Substitutions in a minibinder against corrinoid adenosyltransferase

The target is a corrinoid adenosyltransferase from Chloroflexota, possibly a single domain of it. The site is a mostly helical surface with neighboring loop residues, and the binder is a helical minibinder of 63 residues.

Target sequence: MFFSRRGDDGFTDLLGGQRLAKESLRIHALGDMDEATSAIGLARALALEADTKAALLHVQKDLYLLMADIATVEGRMAGQQRLAEDAVQQLETIIASFDPRVTIPKEFVATGDSVPGAALDVARAVVRRAERTVTHLFHSGEGANQTMITYLNRLSSLLFGLARFEDTAAGTAPTISKTITQ

Starting binder: SEEEEKAEAVDEMVDKGLEAKTEEEIDEAVDELLEKFGDDPEIAELAEVMGRILFRLMLELNQ

Structure prediction before any mutation:
């Protein structure tokens, strides 16, 4: 069976406020994180550069561990996180390895200059939404921690830089939004 | 407390799933959680979501 009958009675959707009770913040955060990991997987499949593929695979493995940590009840896992203690530092090291090879335009960048760059820009948008959901979970006191939020913030920066790196690999120049005519 | 027992059961399911080498091992970990607390709707949904995530992770690590 390729569909769920969950919600067929319509009660959850009709009650509005009860929608939040049906969809826990934890489940919502896991769903957004799963989508982000999938979007990064698509970008990895499309990437032209081996270094981009390697960075994205490293990130996907980190994100699975981050999701495993989100799944557990806060307080029971104090000091027992599955994501490496230095995961943010490792990500910052990866970002630094790309810095000399990437030129970030000072102007606003229009997405879509190359296929891999476009996929990375989509992945970044999905990661930014997941960061907001994880931040909401953190503020609720029901899960998540500051390290997860910091990781997702750094990941957004990596994805932006990788998109520009892949645009260059594809032989395209960034389209500067200031020069785009409607 | 019951909430502590549920948290420990979720934690155990996740840890077993992270070490799993086969889909069957993930399914067994999920089924153990559901046997204990599957009548809790939040636990049931968490088990289903995490089962899918753990399966994808296993596939990625086995390549």
């Amino acid at each position: 069976m390729f569909f769920s009958r969950r919600g067929d009675d319509g009660f959850t959707d009709l009650l509005g406020g009860q929608r939040l009770a049906k969809e826990s913040l934890r489940i919502h955060a896991l769903g957004d994180m799963d989508e982000a990991t999938s979007a990064i997987g698509l970008a990895r499949a499309l990437a032209l550069e081996a270094d981009t593929k390697a960075a994205l695979l490293h990130v996907q493995k980190d994100l699975y561990l981050l999701m495993a940590d989100i799944a557990t009840v806060e307080g029971r896992m104090a000091g027992q996180q599955r994501l490496a203690e230095d995961a943010v530092q490792q990500l910052e090291t990866i970002i630094a390895s790309f810095d000399p090879r990437v030129t970030i335009p000072k102007e606003f960048v229009a997405t879509g200059d190359s296929v891999p760059g476009a996929a990375l820009d989509v992945a970044r948008a999905v990661v930014r939404r997941a960061e907001r959901t994880v931040t909401h979970l953190f503020h609720s006191g029901e899960g998540a921690n500051q390290t997860m939020i910091t990781y997702l913030n750094r990941l957004s920066s990596l994805l932006f830089g990788l998109a520009r790196f892949e645009d260059t690999a594809a032989g395209t120049a960034p389209t500067i939004s200031k020069t785009i005519t409607q | 407390s019951e909430e502590e027992e549920k948290a420990e059961a979720v934690d155990e399911m996740v840890d077993k799933g992270l070490e799993a080498k086969t889909e069957e091992e993930i399914d067994e970990a999920v089924d153990e959680l559901l046997e204990k607390f599957g009548d809790d709707p939040e636990i049931a949904e968490l088990a289903e979501v995490m089962g899918r995530i753990l399966f994808r992770l296993m596939l990625e690590l086995n390549q």

All structures and binding effects here are model predictions, not experimental findings. Each trial alters the working design, the best so far, and is compared with it. Positions and residues belong to the binder unless marked as the target's.

1. Q: L46 rests against target I27 and A71. What follows from L to E at position 46?

A: Predicted affinity is far lower, and the starting design stays. With no reliable pose, contacts cannot be read. Glutamate probably suits this nonpolar patch poorly and may be repelled by target E23.

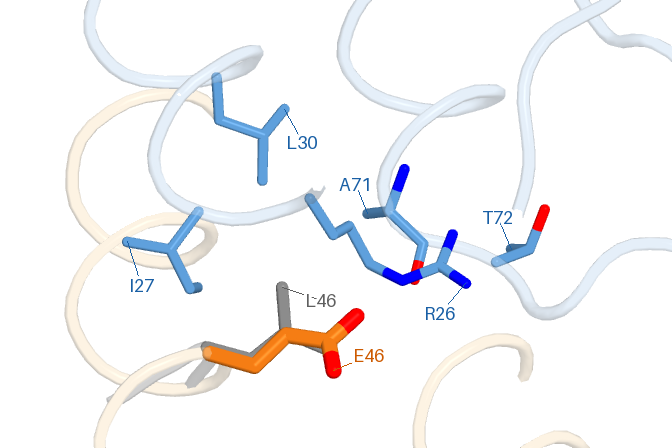
L to E at position 46, overlaid on the earlier pose, with the old side chain gray, the new orange, and target residues including I27 and A71 blue. Only one of the repeated predictions is pictured each time, with dashes for its possible hydrogen bonds; only those that persist from model to model count as bonds in the text.

2. Q: D15 forms a salt bridge with target R82, and L61 touches target K61. How do D to N at position 15 and L to F at position 61 fare?

A: The modelled interaction gets stronger, and both enter the working design. N15 hydrogen-bonds to target E74 and R82, while F61 lies against target L57, Q60, K61 and Y64. The ring's broader contact plausibly helps, though neither substitution is tested alone.

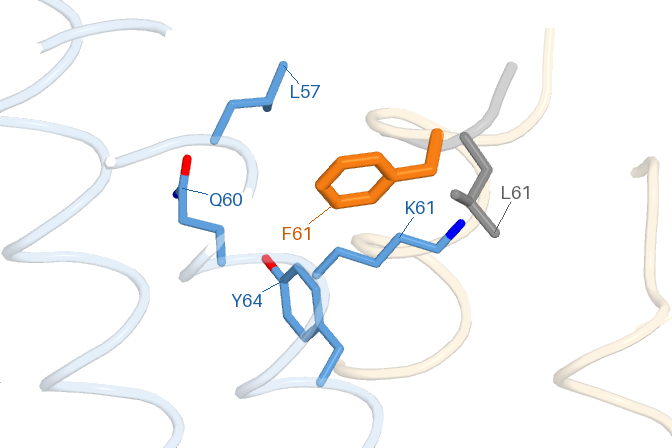
L to F at position 61, with target L57, Q60, K61 and Y64.

3. Q: E48 has no steady target partner, and E60 pairs with target R44 in the starting design. What about E to K at position 48 with E to P at position 60?

A: A large predicted loss rules the pair out. Neither new residue holds a target contact, and the binder shifts. Proline, lacking a backbone amide hydrogen, may disrupt helix 3.

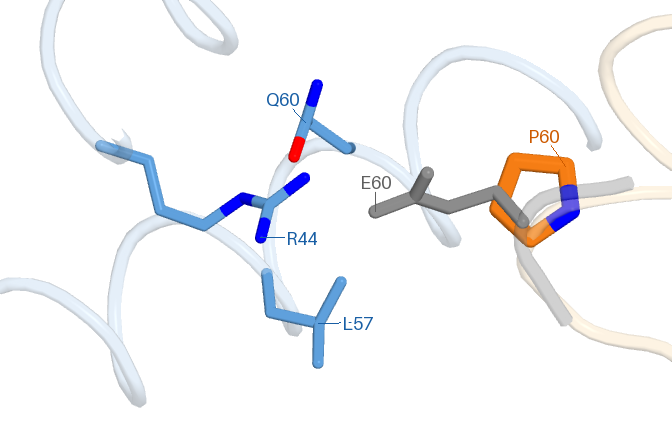
E to P at position 60, with target R44, L57 and Q60.

4. Q: Neither D31 nor R52 steadily touches the target. What comes of D to P at position 31 and R to I at position 52?

A: Computed binding goes down sharply, and neither is kept. Both positions remain without partners, while I53 loses target D34. Proline in helix 2 may disturb the supporting fold.

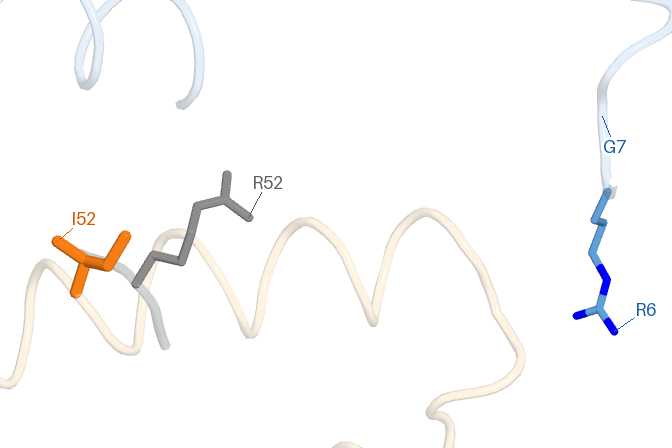
R to I at position 52, with target R6 and G7.

5. Q: Binder L57 sits against target Y64. What does L to Y at position 57 do?

A: Predicted affinity is higher, and Y57 joins the working design. It keeps target Y64 and, in this model, also reaches target L65. A broad aromatic ring probably covers this surface better than leucine.

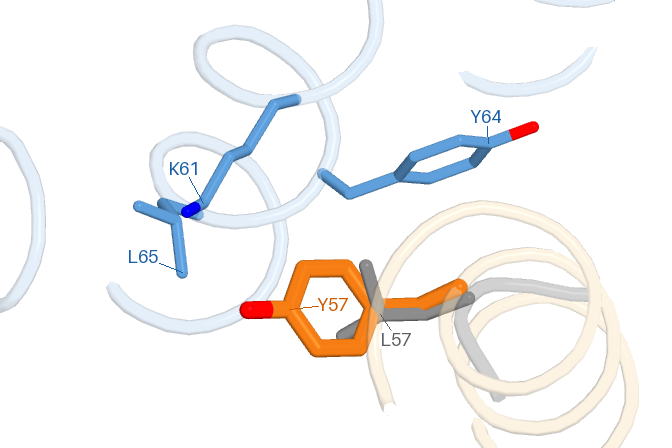
L to Y at position 57, with target K61, Y64 and L65.

6. Q: D11 touches target T72, V73 and E74, hydrogen-bonding to the backbone of the last two but sitting near E74's negative charge. N15 hydrogen-bonds to target E74 and R82. How do D to A at position 11 and N to D at position 15 compare?

A: The pair is computed to be favorable and is carried forward. A11 touches target T72, and D15 regains its salt bridge with target R82. Relieved repulsion, the restored bridge, or both may outweigh the lost hydrogen bonds.

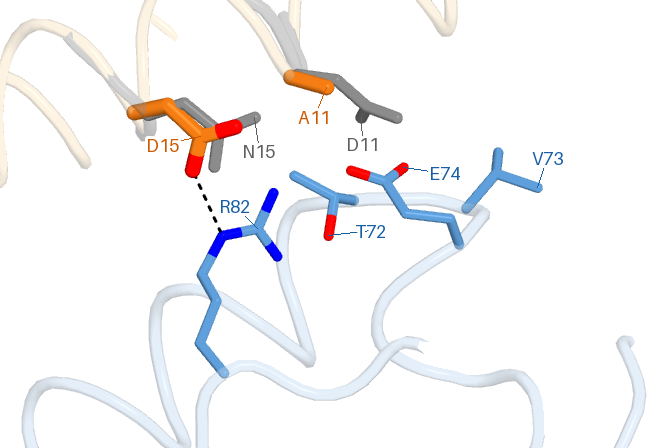
D to A at position 11 and N to D at position 15, with target T72, V73, E74 and R82.

7. Q: A44 lacks a steady target contact, and Y57 leans on target Y64. What follows from A to Y at position 44 and Y to I at position 57?

A: The modelled interaction gets much weaker, so both are dropped. I57 still meets target Y64, and E60 hydrogen-bonds to it, but in the shifted pose I53 loses target Y64 and F61 loses target Q60. The missing ring or the bulk at 44 could be responsible.

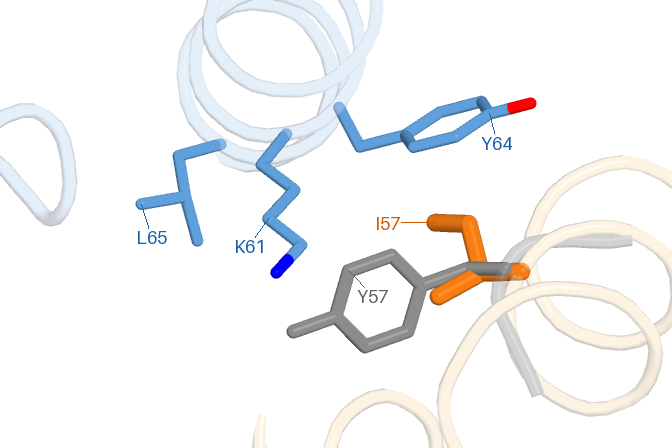
Y to I at position 57, with target K61, Y64 and L65.

8. Q: E42 lies against the like-charged target E23, while A44 has no regular partner. What about E to D at position 42 with A to L at position 44?

A: Predicted affinity is much lower, and the working design stands. D42 only grazes target I27. The binder moves, pairing E8 with target R76 but separating D15 from target R82, and V14 from target A68 and T72. Displacement of helix 1 may explain the cost.

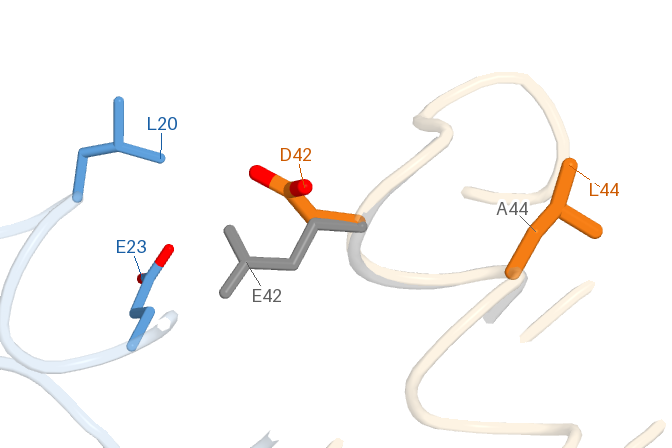
E to D at position 42 and A to L at position 44, with target L20 and E23.

9. Q: E42 touches target E23, and Y57 touches target Y64. How do E to D at position 42 and Y to V at position 57 fare?

A: They are computed to be strongly unfavorable and are discarded. D42 has no lasting contact, while V57 retains target Y64. Valine is small and a poor helix former, which may contribute.

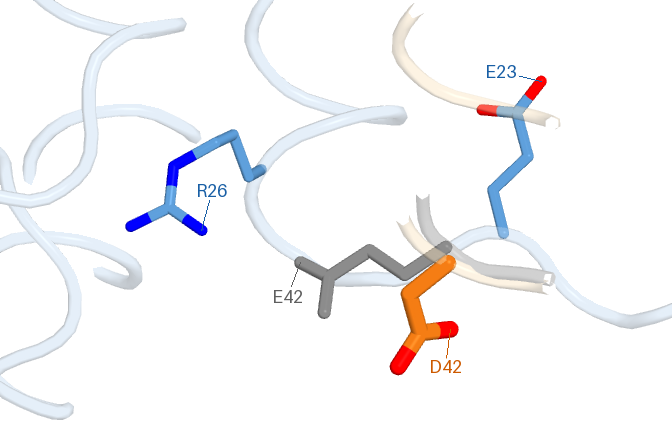
E to D at position 42, with target E23 and R26.

10. Q: D15 pairs with target R82, and Y57 meets target Y64. What comes of D to P at position 15 and Y to A at position 57?

A: Computed binding goes down steeply, and neither is retained. No dependable pose emerges. Proline removes the charge and may distort helix 1, while alanine removes the ring.

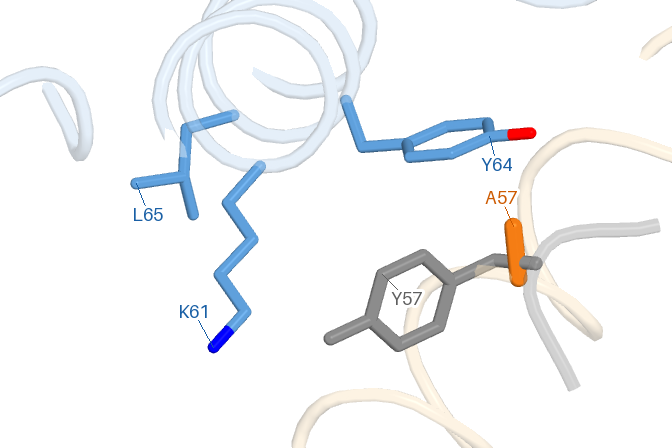
Y to A at position 57, with target K61, Y64 and L65.

11. Q: P41 has no steady partner, whereas F61 contacts target L57, Q60, K61 and Y64. What do P to E at position 41 and F to L at position 61 do?

A: The result is a predicted loss, so both are set aside. E41 gains no contact, and L61 misses target L57 while keeping the other three. This agrees with trial 2 in suggesting a preference for phenylalanine, without isolating it.

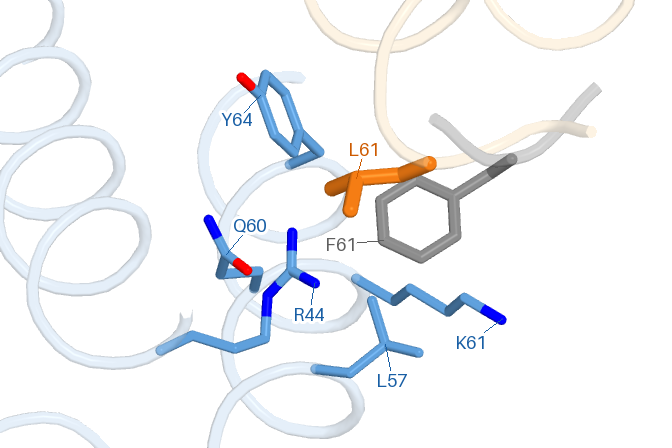
F to L at position 61, with target L57, Q60, K61 and Y64.

12. Q: A44 makes no lasting contact, and L46 rests on target I27. What about A to V at position 44 with L to R at position 46?

A: Predicted affinity is about the same, and the working design is unchanged. V44 finds no partner. R46 forms a salt bridge with target E23, touches target R26 and A71, and hydrogen-bonds to the latter's backbone. Repulsion from target R26 and the loss of target I27 may offset these additions.

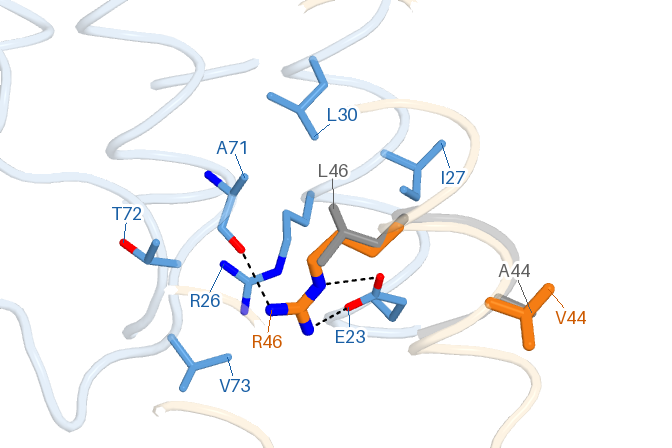
L to R at position 46 and A to V at position 44, with target E23, R26, I27 and A71.

13. Q: V14 contacts target A68 and T72, and M50 contacts target L30 and A71. What follows from V to K at position 14 and M to L at position 50?

A: The predicted loss is large, and neither is adopted. The pose is too uncertain to interpret. Lysine may bury a charge, or branched leucine may fit less well than flexible methionine.

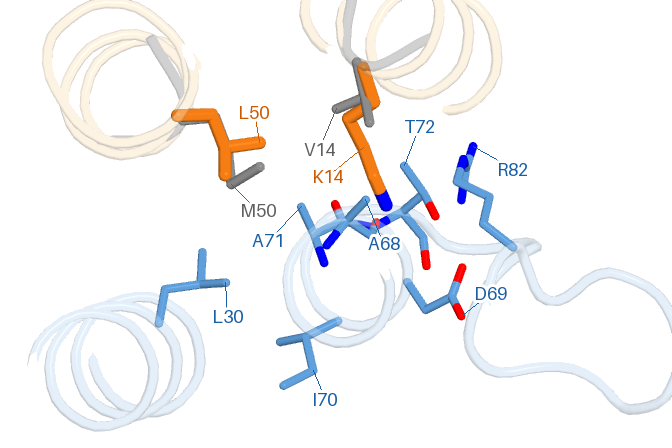
V to K at position 14 and M to L at position 50, overlaid on the earlier pose, with target L30, A68, A71 and T72.

14. Q: P41 lacks a regular partner, and Y57 lies on target Y64. How do P to E at position 41 and Y to P at position 57 fare?

A: The modelled interaction gets far weaker, and the pair is dropped. P57 still touches target Y64, but the binder shifts: I53 and R56 lose that residue, and R56 loses its bridge to target D34. Proline probably distorts helix 3.

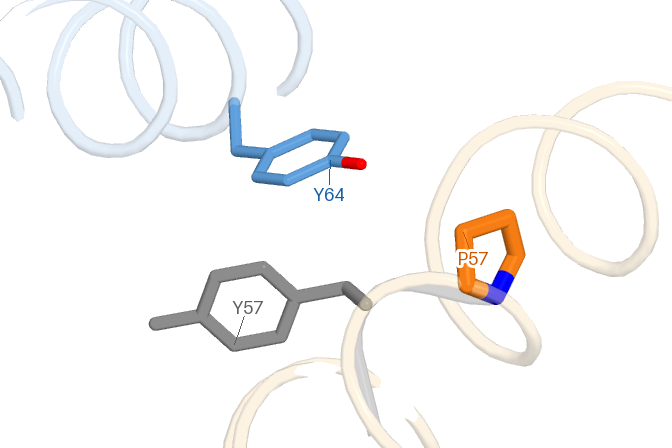
Y to P at position 57, with target Y64.

15. Q: E48 has no stable contact, and Y57 touches target Y64. What comes of E to D at position 48 and Y to Q at position 57?

A: Computed binding goes down, so neither stays. Q57 keeps target Y64 and L18 gains target A68, but R56 loses target Y64. Glutamine may replace the ring poorly, and aspartate may weaken the helix.

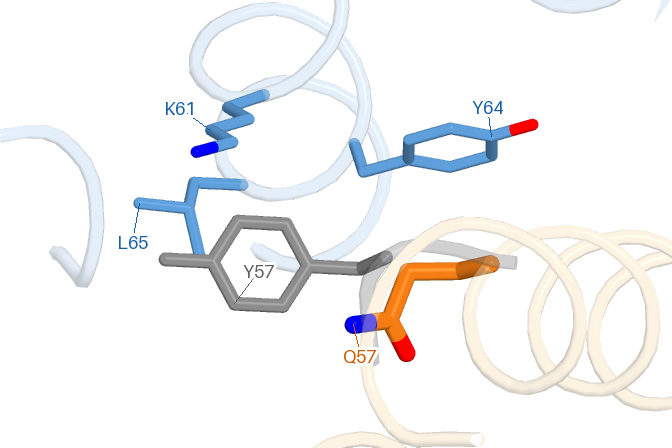
Y to Q at position 57, with target K61, Y64 and L65.

16. Q: A11 meets target T72, and L18 meets target R82. What do A to G at position 11 and L to I at position 18 do?

A: Predicted affinity is far lower, and both are discarded. G11 only brushes target T72 and R82, while I18 and now V14 touch the latter. These modest contact changes hardly explain the outcome, though glycine may loosen helix 1.

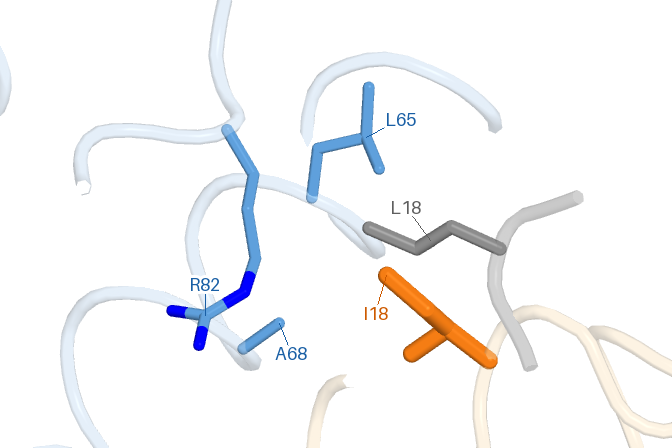
L to I at position 18, with target L65, A68 and R82.

17. Q: P41 has no steady contact, while R56 pairs with target D34 and rests on target Y64. What about P to V at position 41 with R to Y at position 56?

A: The pair is computed to be unfavorable and is not kept. Y56 retains target Y64 and A7 gains target E74, but the salt bridge disappears, which is the likely cost.

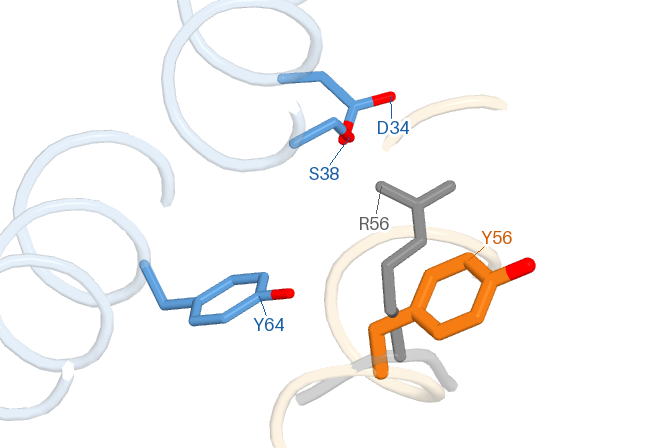
R to Y at position 56, with target D34, S38 and Y64.

The best design overall comes from trial 6: SEEEEKAEAVAEMVDKGLEAKTEEEIDEAVDELLEKFGDDPEIAELAEVMGRILFRYMLEFNQ

It carries D to A at position 11, L to Y at position 57 and L to F at position 61. Its predicted affinity is far higher than the starting design's, and its interface is modelled with confidence.

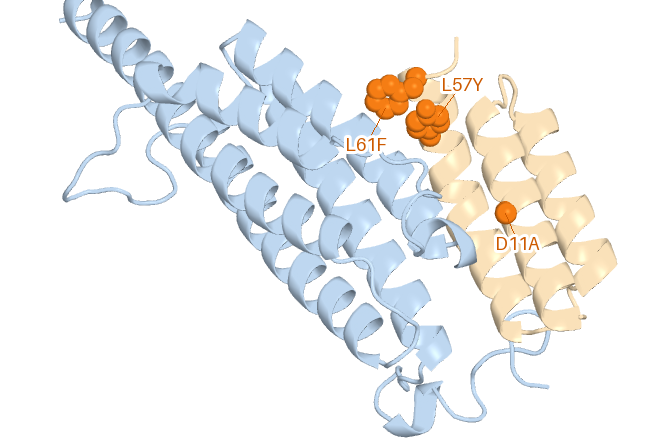
The final complex, with the target pale blue, the binder pale orange and side chains that differ from the start as orange spheres.

The predictions favor aromatic side chains at 57 and 61, around target Y64, and nonpolar ones at 46, 49, 50 and 53, across target I27, L30, M67 and A71. Arginine also appears tolerated at 46. On helix 1, they favor alanine at 11 and valine at 14 near target T72, with leucine at 18. Two charge pairs complete the modelled interface: D15 with target R82, and R56 with target D34.

They disfavor glutamate at 46 and, more tentatively because these substitutions come in pairs, an acid or glycine at 11, lysine at 14, large side chains at 44 and new prolines within the helices.